# Nanobody interface review: a Caryophanon DUF2187 protein

The target was the DUF2187 domain-containing protein from Caryophanon.

Target sequence: MVKAAVGDHITFTRFNLDLAGTVQKLYDNSVLVELTEDSFKLVMHEIPNEMTVVNHRNYKIVEQMDKAV

Starting nanobody, numbered sequentially: QVQLVESGGGVVQPGRSLRLSCAASGSISGIVGMGWYRQAPGKQRELVASIVVGSGRTNYADSVKGRFTISRDNSKNTMYLQMNSLKPEDTAVYYCYAVKAVDSSIGESYLYYYWGQGTQVTVSS

Here is the predicted structure of the unmutated complex.
Amino acid sequence: MVKAAVGDHITFTRFNLDLAGTVQKLYDNSVLVELTEDSFKLVMHEIPNEMTVVNHRNYKIVEQMDKAV
Amino acid sequence: QVQLVESGGGVVQPGRSLRLSCAASGSISGIVGMGWYRQAPGKQRELVASIVVGSGRTNYADSVKGRFTISRDNSKNTMYLQMNSLKPEDTAVYYCYAVKAVDSSIGESYLYYYWGQGTQVTVSS
Repeated sequence: MVKAAVGDHITFTRFNLDLAGTVQKLYDNSVLVELTEDSFKLVMHEIPNEMTVVNHRNYKIVEQMDKAV
Repeated sequence: QVQLVESGGGVVQPGRSLRLSCAASGSISGIVGMGWYRQAPGKQRELVASIVVGSGRTNYADSVKGRFTISRDNSKNTMYLQMNSLKPEDTAVYYCYAVKAVDSSIGESYLYYYWGQGTQVTVSS
């Protein structure tokens, strides 16, 4: 299992929605994620803040364009 | 436990300003976000503004954009809501909240939410 690093972009599914965010901190079992503005707008009626946690099994790491160029 | 204490509410005329404060105390390590909700009589609670601890990124309800500004004093664990150009529609009890993140072996999303007791803001002519 490959864990994300701080600064990585990830995607995950929650509330039957595809959401994205940037990893802010690593925990043993999860990452702390700051949702993108677009993702937060989709769920702001469900959660009061852009910050959420996602278990390492439940996200996919998005390849960063800066690293590929 | 996290304790949140709001202050700065009151009665003001339309077009005036108020500044709300929310002081966090107790087990404040691990707070990752803070913000303000409001609830008017007979209405559902609505998000007013939020701020991410660390990055400082903010979001606002459309109804308050350009009039309200959320900010946080990193050294005092105190959050503020500057409310300018107040309208009668802004009349509500304003609640601060804090989000504490906890590592979870099972959870999709395991966050603890703490709420203040609220401060009344009344805008009337």

All structures and binding outcomes here came from computation, not experiment.

## CDR2 and CDR3 contacts

Round 1 tried R57N. The binder's Arg57 formed a salt bridge with target Glu34 and a hydrogen bond to the Leu35 backbone. Swapped into the starting design, the change did not appreciably alter predicted binding. Asn57 hydrogen-bonded to Glu34, suggesting that a neutral polar group sufficed.

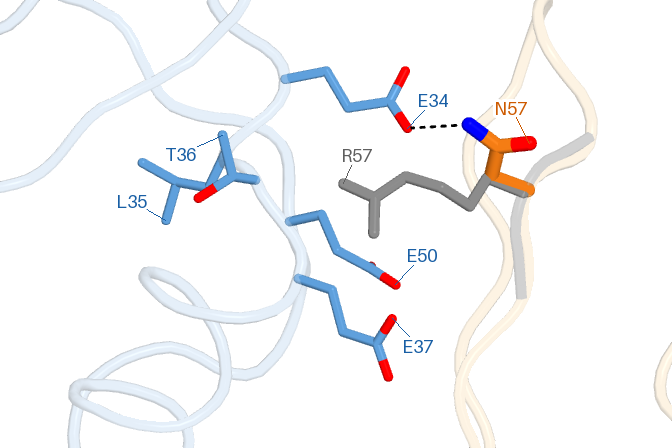
R57N near target Glu34 and Leu35, with the old side chain gray, the new one orange and target residues blue. Only one of the repeated predictions is pictured each time, with dashes for its possible hydrogen bonds; the text goes by what most predictions agree on, which may be fewer bonds.

Round 2 tried S105T/Y113S in CDR3, where Ser105 grazed target Asn29 and Tyr113 rested on Pro48. Introducing the pair was predicted to leave binding intact. Both replacements made only glancing contact, so the Tyr113 ring seemed dispensable in this design.

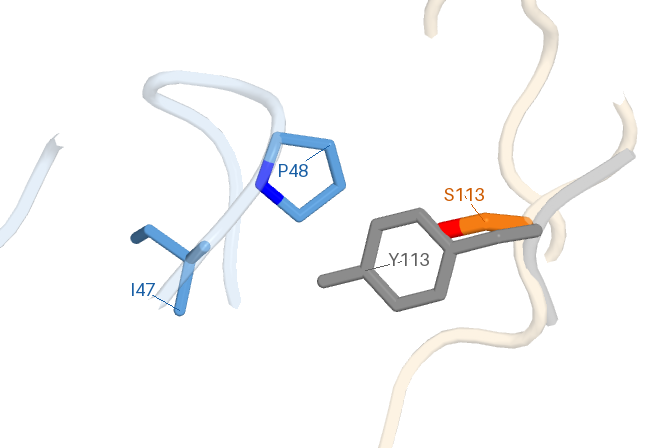
Y113S beside target Ile47 and Pro48.

Round 3 tried V52W/E108Q. The binder's Val52 lay against target Glu50 and Met51, and Glu108 hydrogen-bonded to target Asn58. These substitutions strongly favored predicted binding and became the incumbent. The pose shifted, with Trp52 spreading across target Gln24, Leu32, Val33, Glu34 and Met51 and hydrogen-bonding to Glu34, while Gln108 only brushed Arg14 and Asn55. The broad indole was the likelier contributor, although this round could not separate the two.

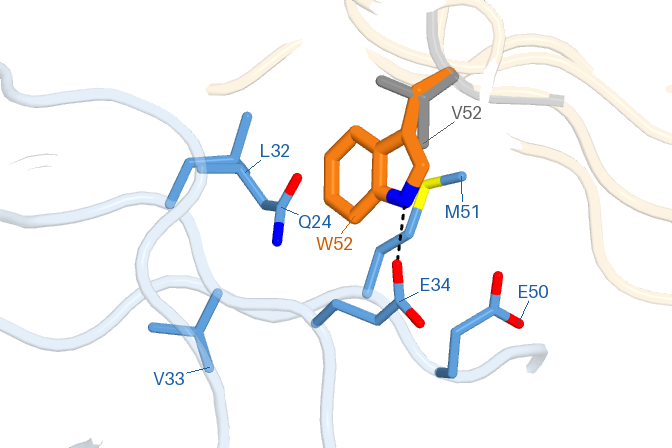
V52W among target Gln24, Leu32, Glu34 and Met51, with the old binder laid onto the new pose.

Round 4 tried W52V/D103E, removing that indole and lengthening Asp103, which hydrogen-bonded to the target's Asp28–Ser30 backbone and the Asn29 and Ser30 side chains. In this binder, the pair sharply reduced predicted binding. The pose moved, Val52 covered less surface, and Glu103 kept only the backbone bond to Asp28, near that residue's like charge. Either loss could have been responsible.

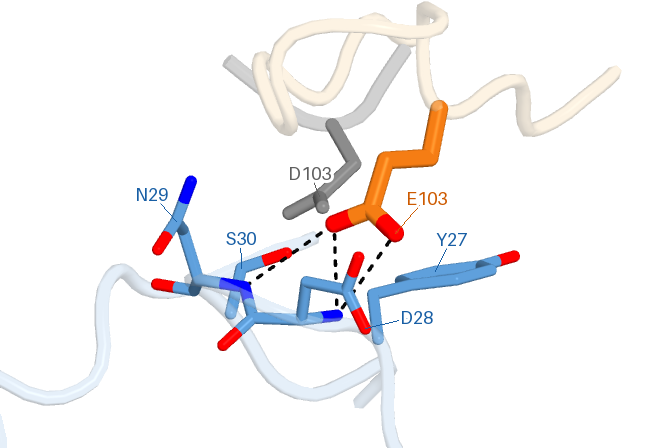
D103E against target Tyr27, Asp28, Asn29 and Ser30.

## The CDR2 face

Round 5 tried R57N/N59L. The binder's Arg57 paired with target Glu34, and Asn59 hydrogen-bonded to Glu50. Swapped into the incumbent, the changes boosted predicted binding and were carried forward. Asn57 bonded to Glu34, and Leu59 packed against Phe40 and Glu50. The binder's Trp52 switched its hydrogen bond to Glu50, and Lys65 gained a salt bridge with target Glu37. Since R57N had been neutral earlier, leucine's nonpolar contact with Phe40 was a plausible explanation, though never tested alone.

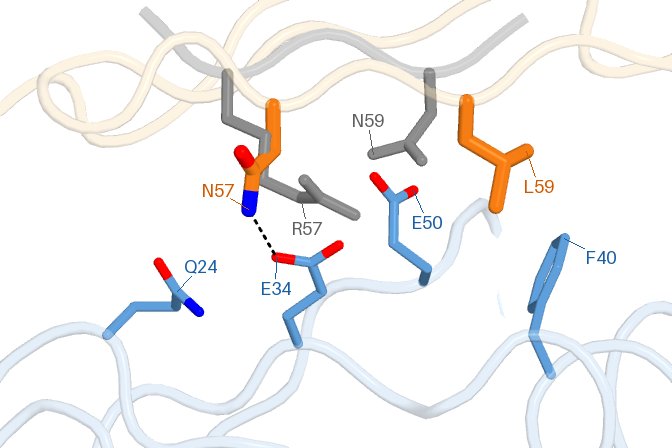
N59L and R57N near target Glu34, Phe40 and Glu50.

Round 6 tried W52V/N57R, replacing the broadly packed tryptophan and the asparagine bonded to target Glu34. Introducing them was predicted to lower binding greatly. Arg57 recovered its salt bridge, but Val52 reached only Glu34 and Met51, and the shifted pose lost the link from binder Lys65 to Glu37. The restored charge pair apparently could not offset these losses.

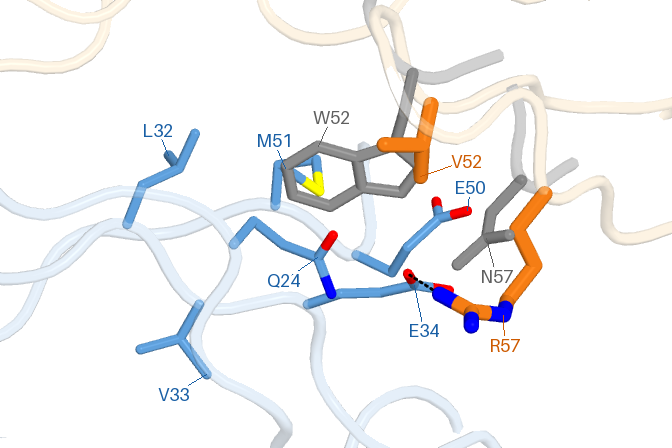
W52V and N57R near target Leu32, Glu34, Glu50 and Met51.

Round 7 tried S50N, at a serine hydrogen-bonded to target Glu50. This substitution within CDR2 favored predicted binding and became the incumbent. Asn50 kept the bond while packing against target Asn49, Glu50 and Met51, and binder Val32 gained contact with Met51. The larger amide probably filled space without giving up a polar partner.

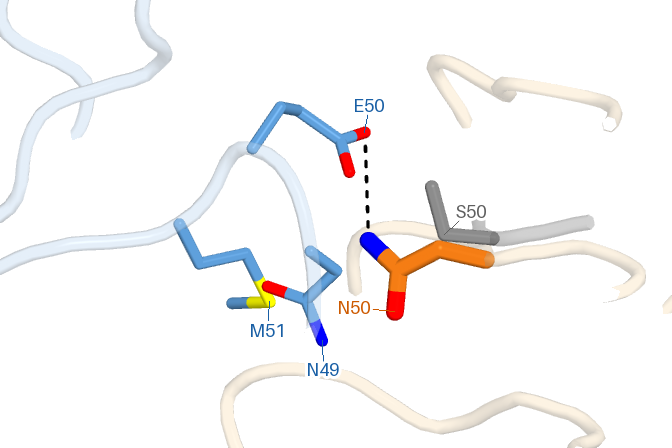
S50N beside target Asn49, Glu50 and Met51.

## CDR3 and the neighboring loops

Round 8 tried I106V/G107D. The binder's Ile106 had no consistent partner, and the Gly107 backbone bonded to target Asn55. In this binder, the pair made little difference to predicted binding, and the incumbent stayed. Val106 grazed target Arg57, and Asp107 kept the backbone bond, which presumably needed no particular side chain.

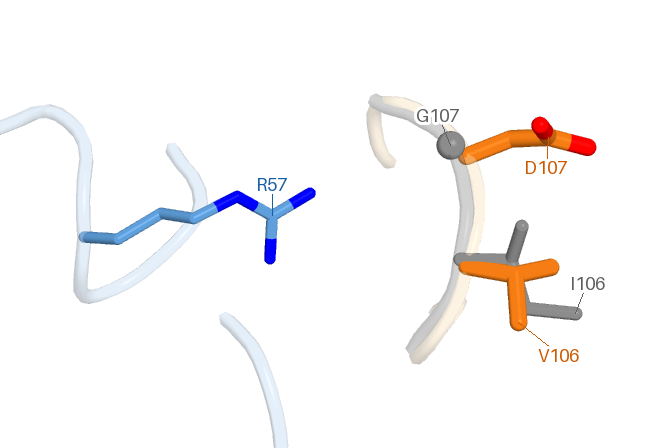
G107D and I106V near target Arg57.

Round 9 tried V32L/N50L. The binder's Val32 touched target Leu32 and Met51, while Asn50 contacted Asn49 through Met51 and bonded to Glu50. Swapped into the incumbent, the changes severely impaired predicted binding. Both leucines lost Met51, and position 50 also lost Glu50. Leucine's inability to hydrogen-bond through its side chain offered one explanation, but crowding at position 32 remained possible.

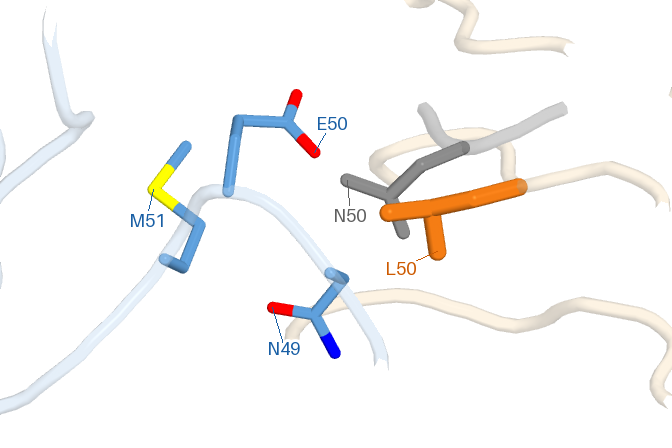
N50L beside target Asn49, Glu50 and Met51.

Round 10 tried G107L/S109G. Both binder residues bonded to target Asn55 through their backbones, and Ser109 added a side-chain bond and packing on Val53. Introducing the pair was predicted to leave binding about the same. The backbone bonds survived, and new contacts from binder Gln108 to Arg14, Val53 and Asn55 may have compensated for the missing serine.

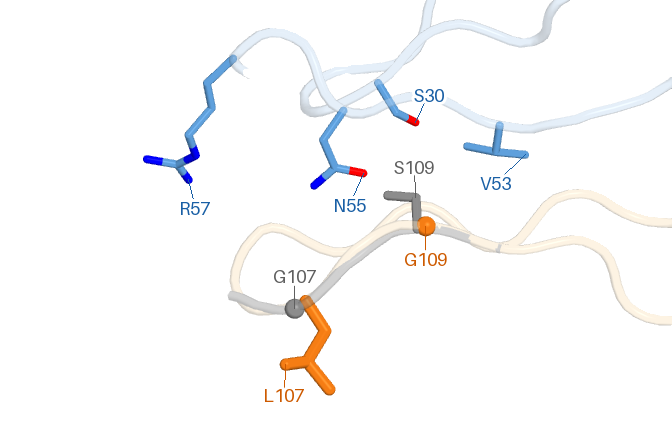
S109G and G107L near target Val53 and Asn55.

Round 11 tried D103Y/S109Q. The binder's Asp103 was bonded into the target's Asp28–Ser30 turn, and Ser109 met Val53 and Asn55. These substitutions within CDR3 strongly disfavored predicted binding. The variant could not be placed reliably, leaving no contacts to interpret. Losing the compact carboxylate was a reasonable suspicion, though glutamine might also have interfered.

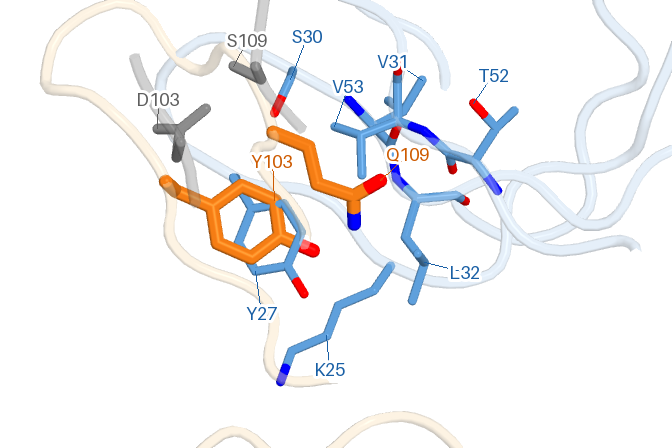
D103Y and S109Q near target Tyr27, Ser30 and Val53, with the variant laid onto the earlier pose.

Round 12 tried L59F/Y110W. The binder's Leu59 lay against target Phe40 and Glu50, and Tyr110 skimmed Val53. In this binder, the pair did not noticeably alter predicted binding and was not retained. Both replacements kept the same partners, suggesting that the extra bulk was tolerated but found nothing more to cover.

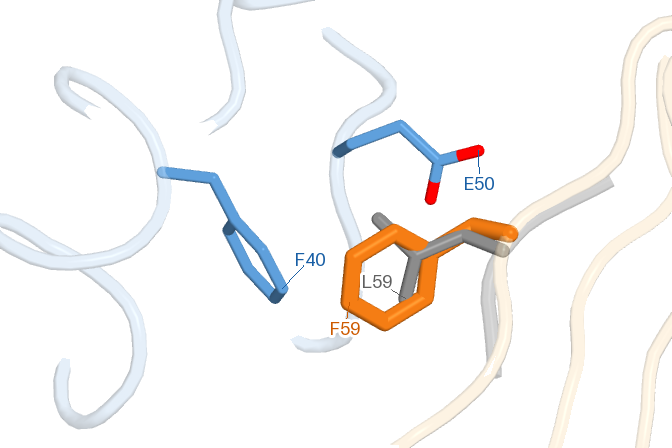
L59F against target Phe40 and Glu50.

Round 13 tried L111F, at a leucine seated on target Met51, Thr52 and Val53. Swapped into the incumbent, the change markedly impaired predicted binding. Phe111 kept those partners and added target Leu32, but other binder residues suffered: Val32 left Met51, and Tyr37 and Asn50 lost their hydrogen bonds to the Pro48 backbone and Glu50, respectively. The ring probably displaced its neighbors.

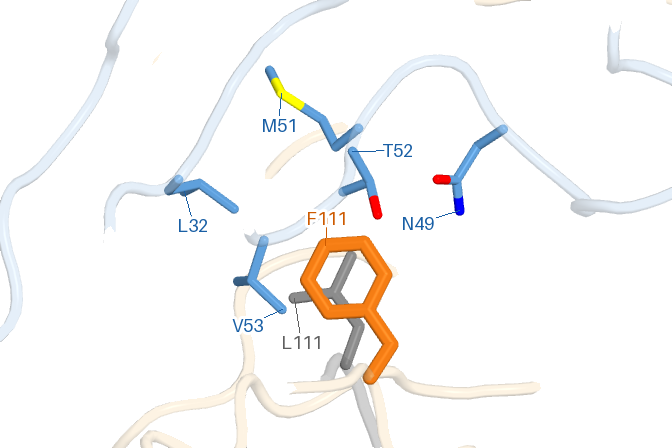
L111F among target Leu32, Met51, Thr52 and Val53.

Round 14 tried G107S/S109G, again at the binder residues bonded to target Asn55. Introducing them was predicted to leave binding essentially unchanged, so the incumbent remained. Both backbone bonds persisted, supporting the inference that the main chain mattered more here than the Ser109 hydroxyl.

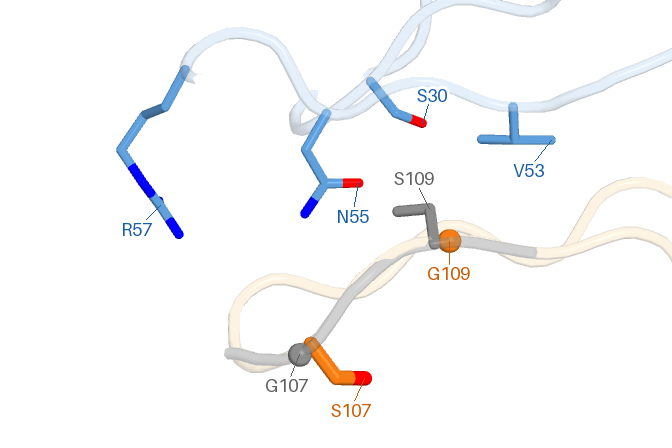
S109G and G107S near target Val53 and Asn55.

## Positions 52 and 103, and CDR1

Round 15 tried W52V alone. The binder's Trp52 spanned target Gln24, Leu32 through Glu34, Glu50 and Met51, and bonded to Glu50. This substitution within CDR2 strongly disfavored predicted binding. Valine gave up Gln24, Leu32, Val33 and the hydrogen bond, and binder Asn50 lost packing too. This isolated the tryptophan's importance, which likely came from covering the strand surface and supporting nearby contacts.

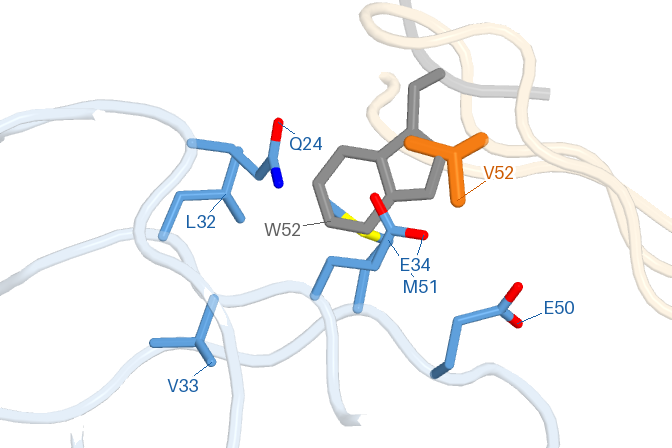
W52V among target Gln24, Leu32, Val33, Glu50 and Met51.

Round 16 tried D103L, at the aspartate that packed against target Tyr27 and bonded to the adjoining turn. In this binder, the substitution greatly reduced predicted binding, and no dependable pose emerged. Leucine has a similar shape but cannot accept side-chain hydrogen bonds, so that network probably outweighed any repulsion from target Asp28.

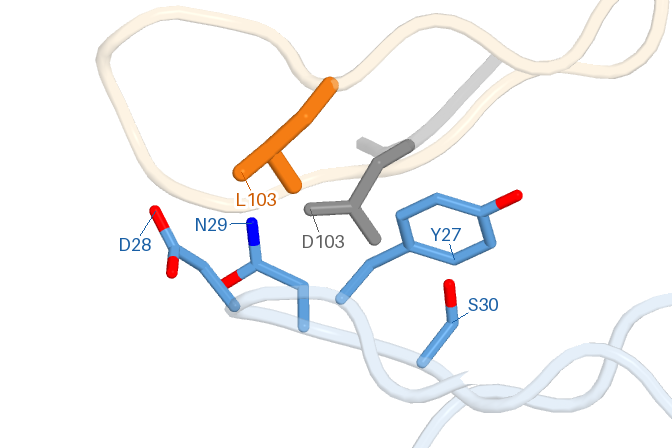
D103L near target Tyr27 through Ser30, with the variant laid onto the earlier pose.

Round 17 tried W52Y/S104N, changing the indole bonded to target Glu50 and a serine whose backbone bonded to Asn55. Swapped into the incumbent, the pair substantially impaired predicted binding. Tyr52 retained most of the packing but bonded to the Val33 backbone instead of Glu50. Asn104 kept its backbone bond, while binder Gly107 lost its own to Asn55. These modest changes did not clearly explain so large a drop.

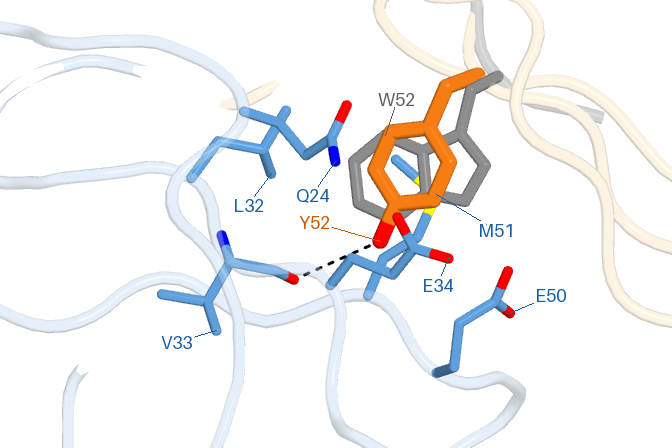
W52Y among target Leu32, Val33, Glu50 and Met51.

Round 18 tried G33R/S105V. The binder's Gly33 and Ser105 only lightly touched target Met51 and Asn29, respectively. Introducing the pair was predicted to lower binding steeply, and the variant had no trustworthy pose. Threonine, shaped like valine, had been tolerated at position 105, so arginine crowding the Met51 region seemed the likelier cause.

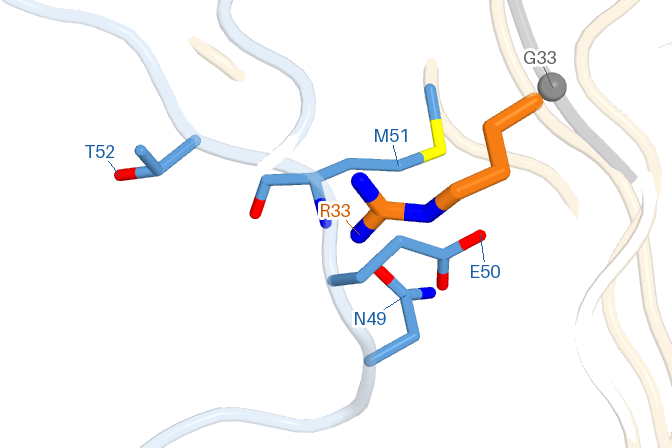
G33R near target Glu50 and Met51, with the variant laid onto the earlier pose.

## The whole interface

The best design was the round 7 incumbent, carrying S50N/V52W/R57N/N59L/E108Q. It had a confidently modelled interface and far better predicted binding than the start.

Final sequence: QVQLVESGGGVVQPGRSLRLSCAASGSISGIVGMGWYRQAPGKQRELVANIWVGSGNTLYADSVKGRFTISRDNSKNTMYLQMNSLKPEDTAVYYCYAVKAVDSSIGQSYLYYYWGQGTQVTVSS

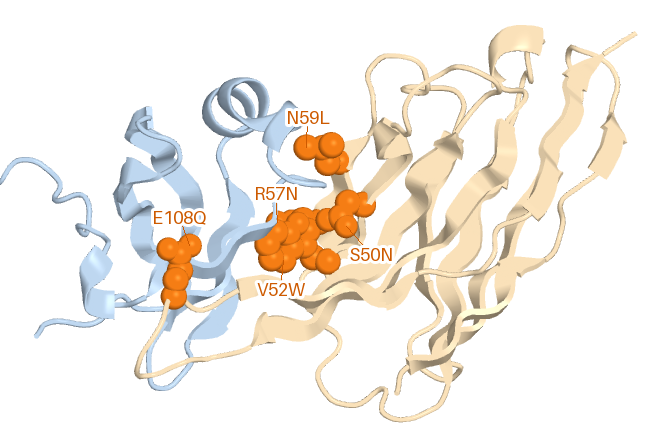
The final complex, with the target pale blue, the binder pale orange and side chains differing from the start as orange spheres.

The predictions favored a binder built around the target's Met51 region and Asp28–Ser30 turn. Trp52 supplied a broad aromatic surface and a hydrogen bond to target Glu50, Asn50 a small polar amide beside it, and Leu111 aliphatic packing on Met51 through Val53. Asp103 supplied the short hydrogen-bond acceptor that suited the turn. Leucine or phenylalanine at binder position 59 covered target Phe40, and position 57 needed no positive charge opposite Glu34. Binder positions 107 and 109 met target Asn55 largely through their backbones and tolerated several substitutions.

The clearest things to avoid, on these predictions, were valine at position 52, leucine at 103 and phenylalanine at 111. Tyrosine at 52, glutamate or tyrosine at 103, leucine at 32 or 50, arginine at 33, asparagine at 104 and glutamine at 109 also warranted caution, although each was tested only alongside another substitution.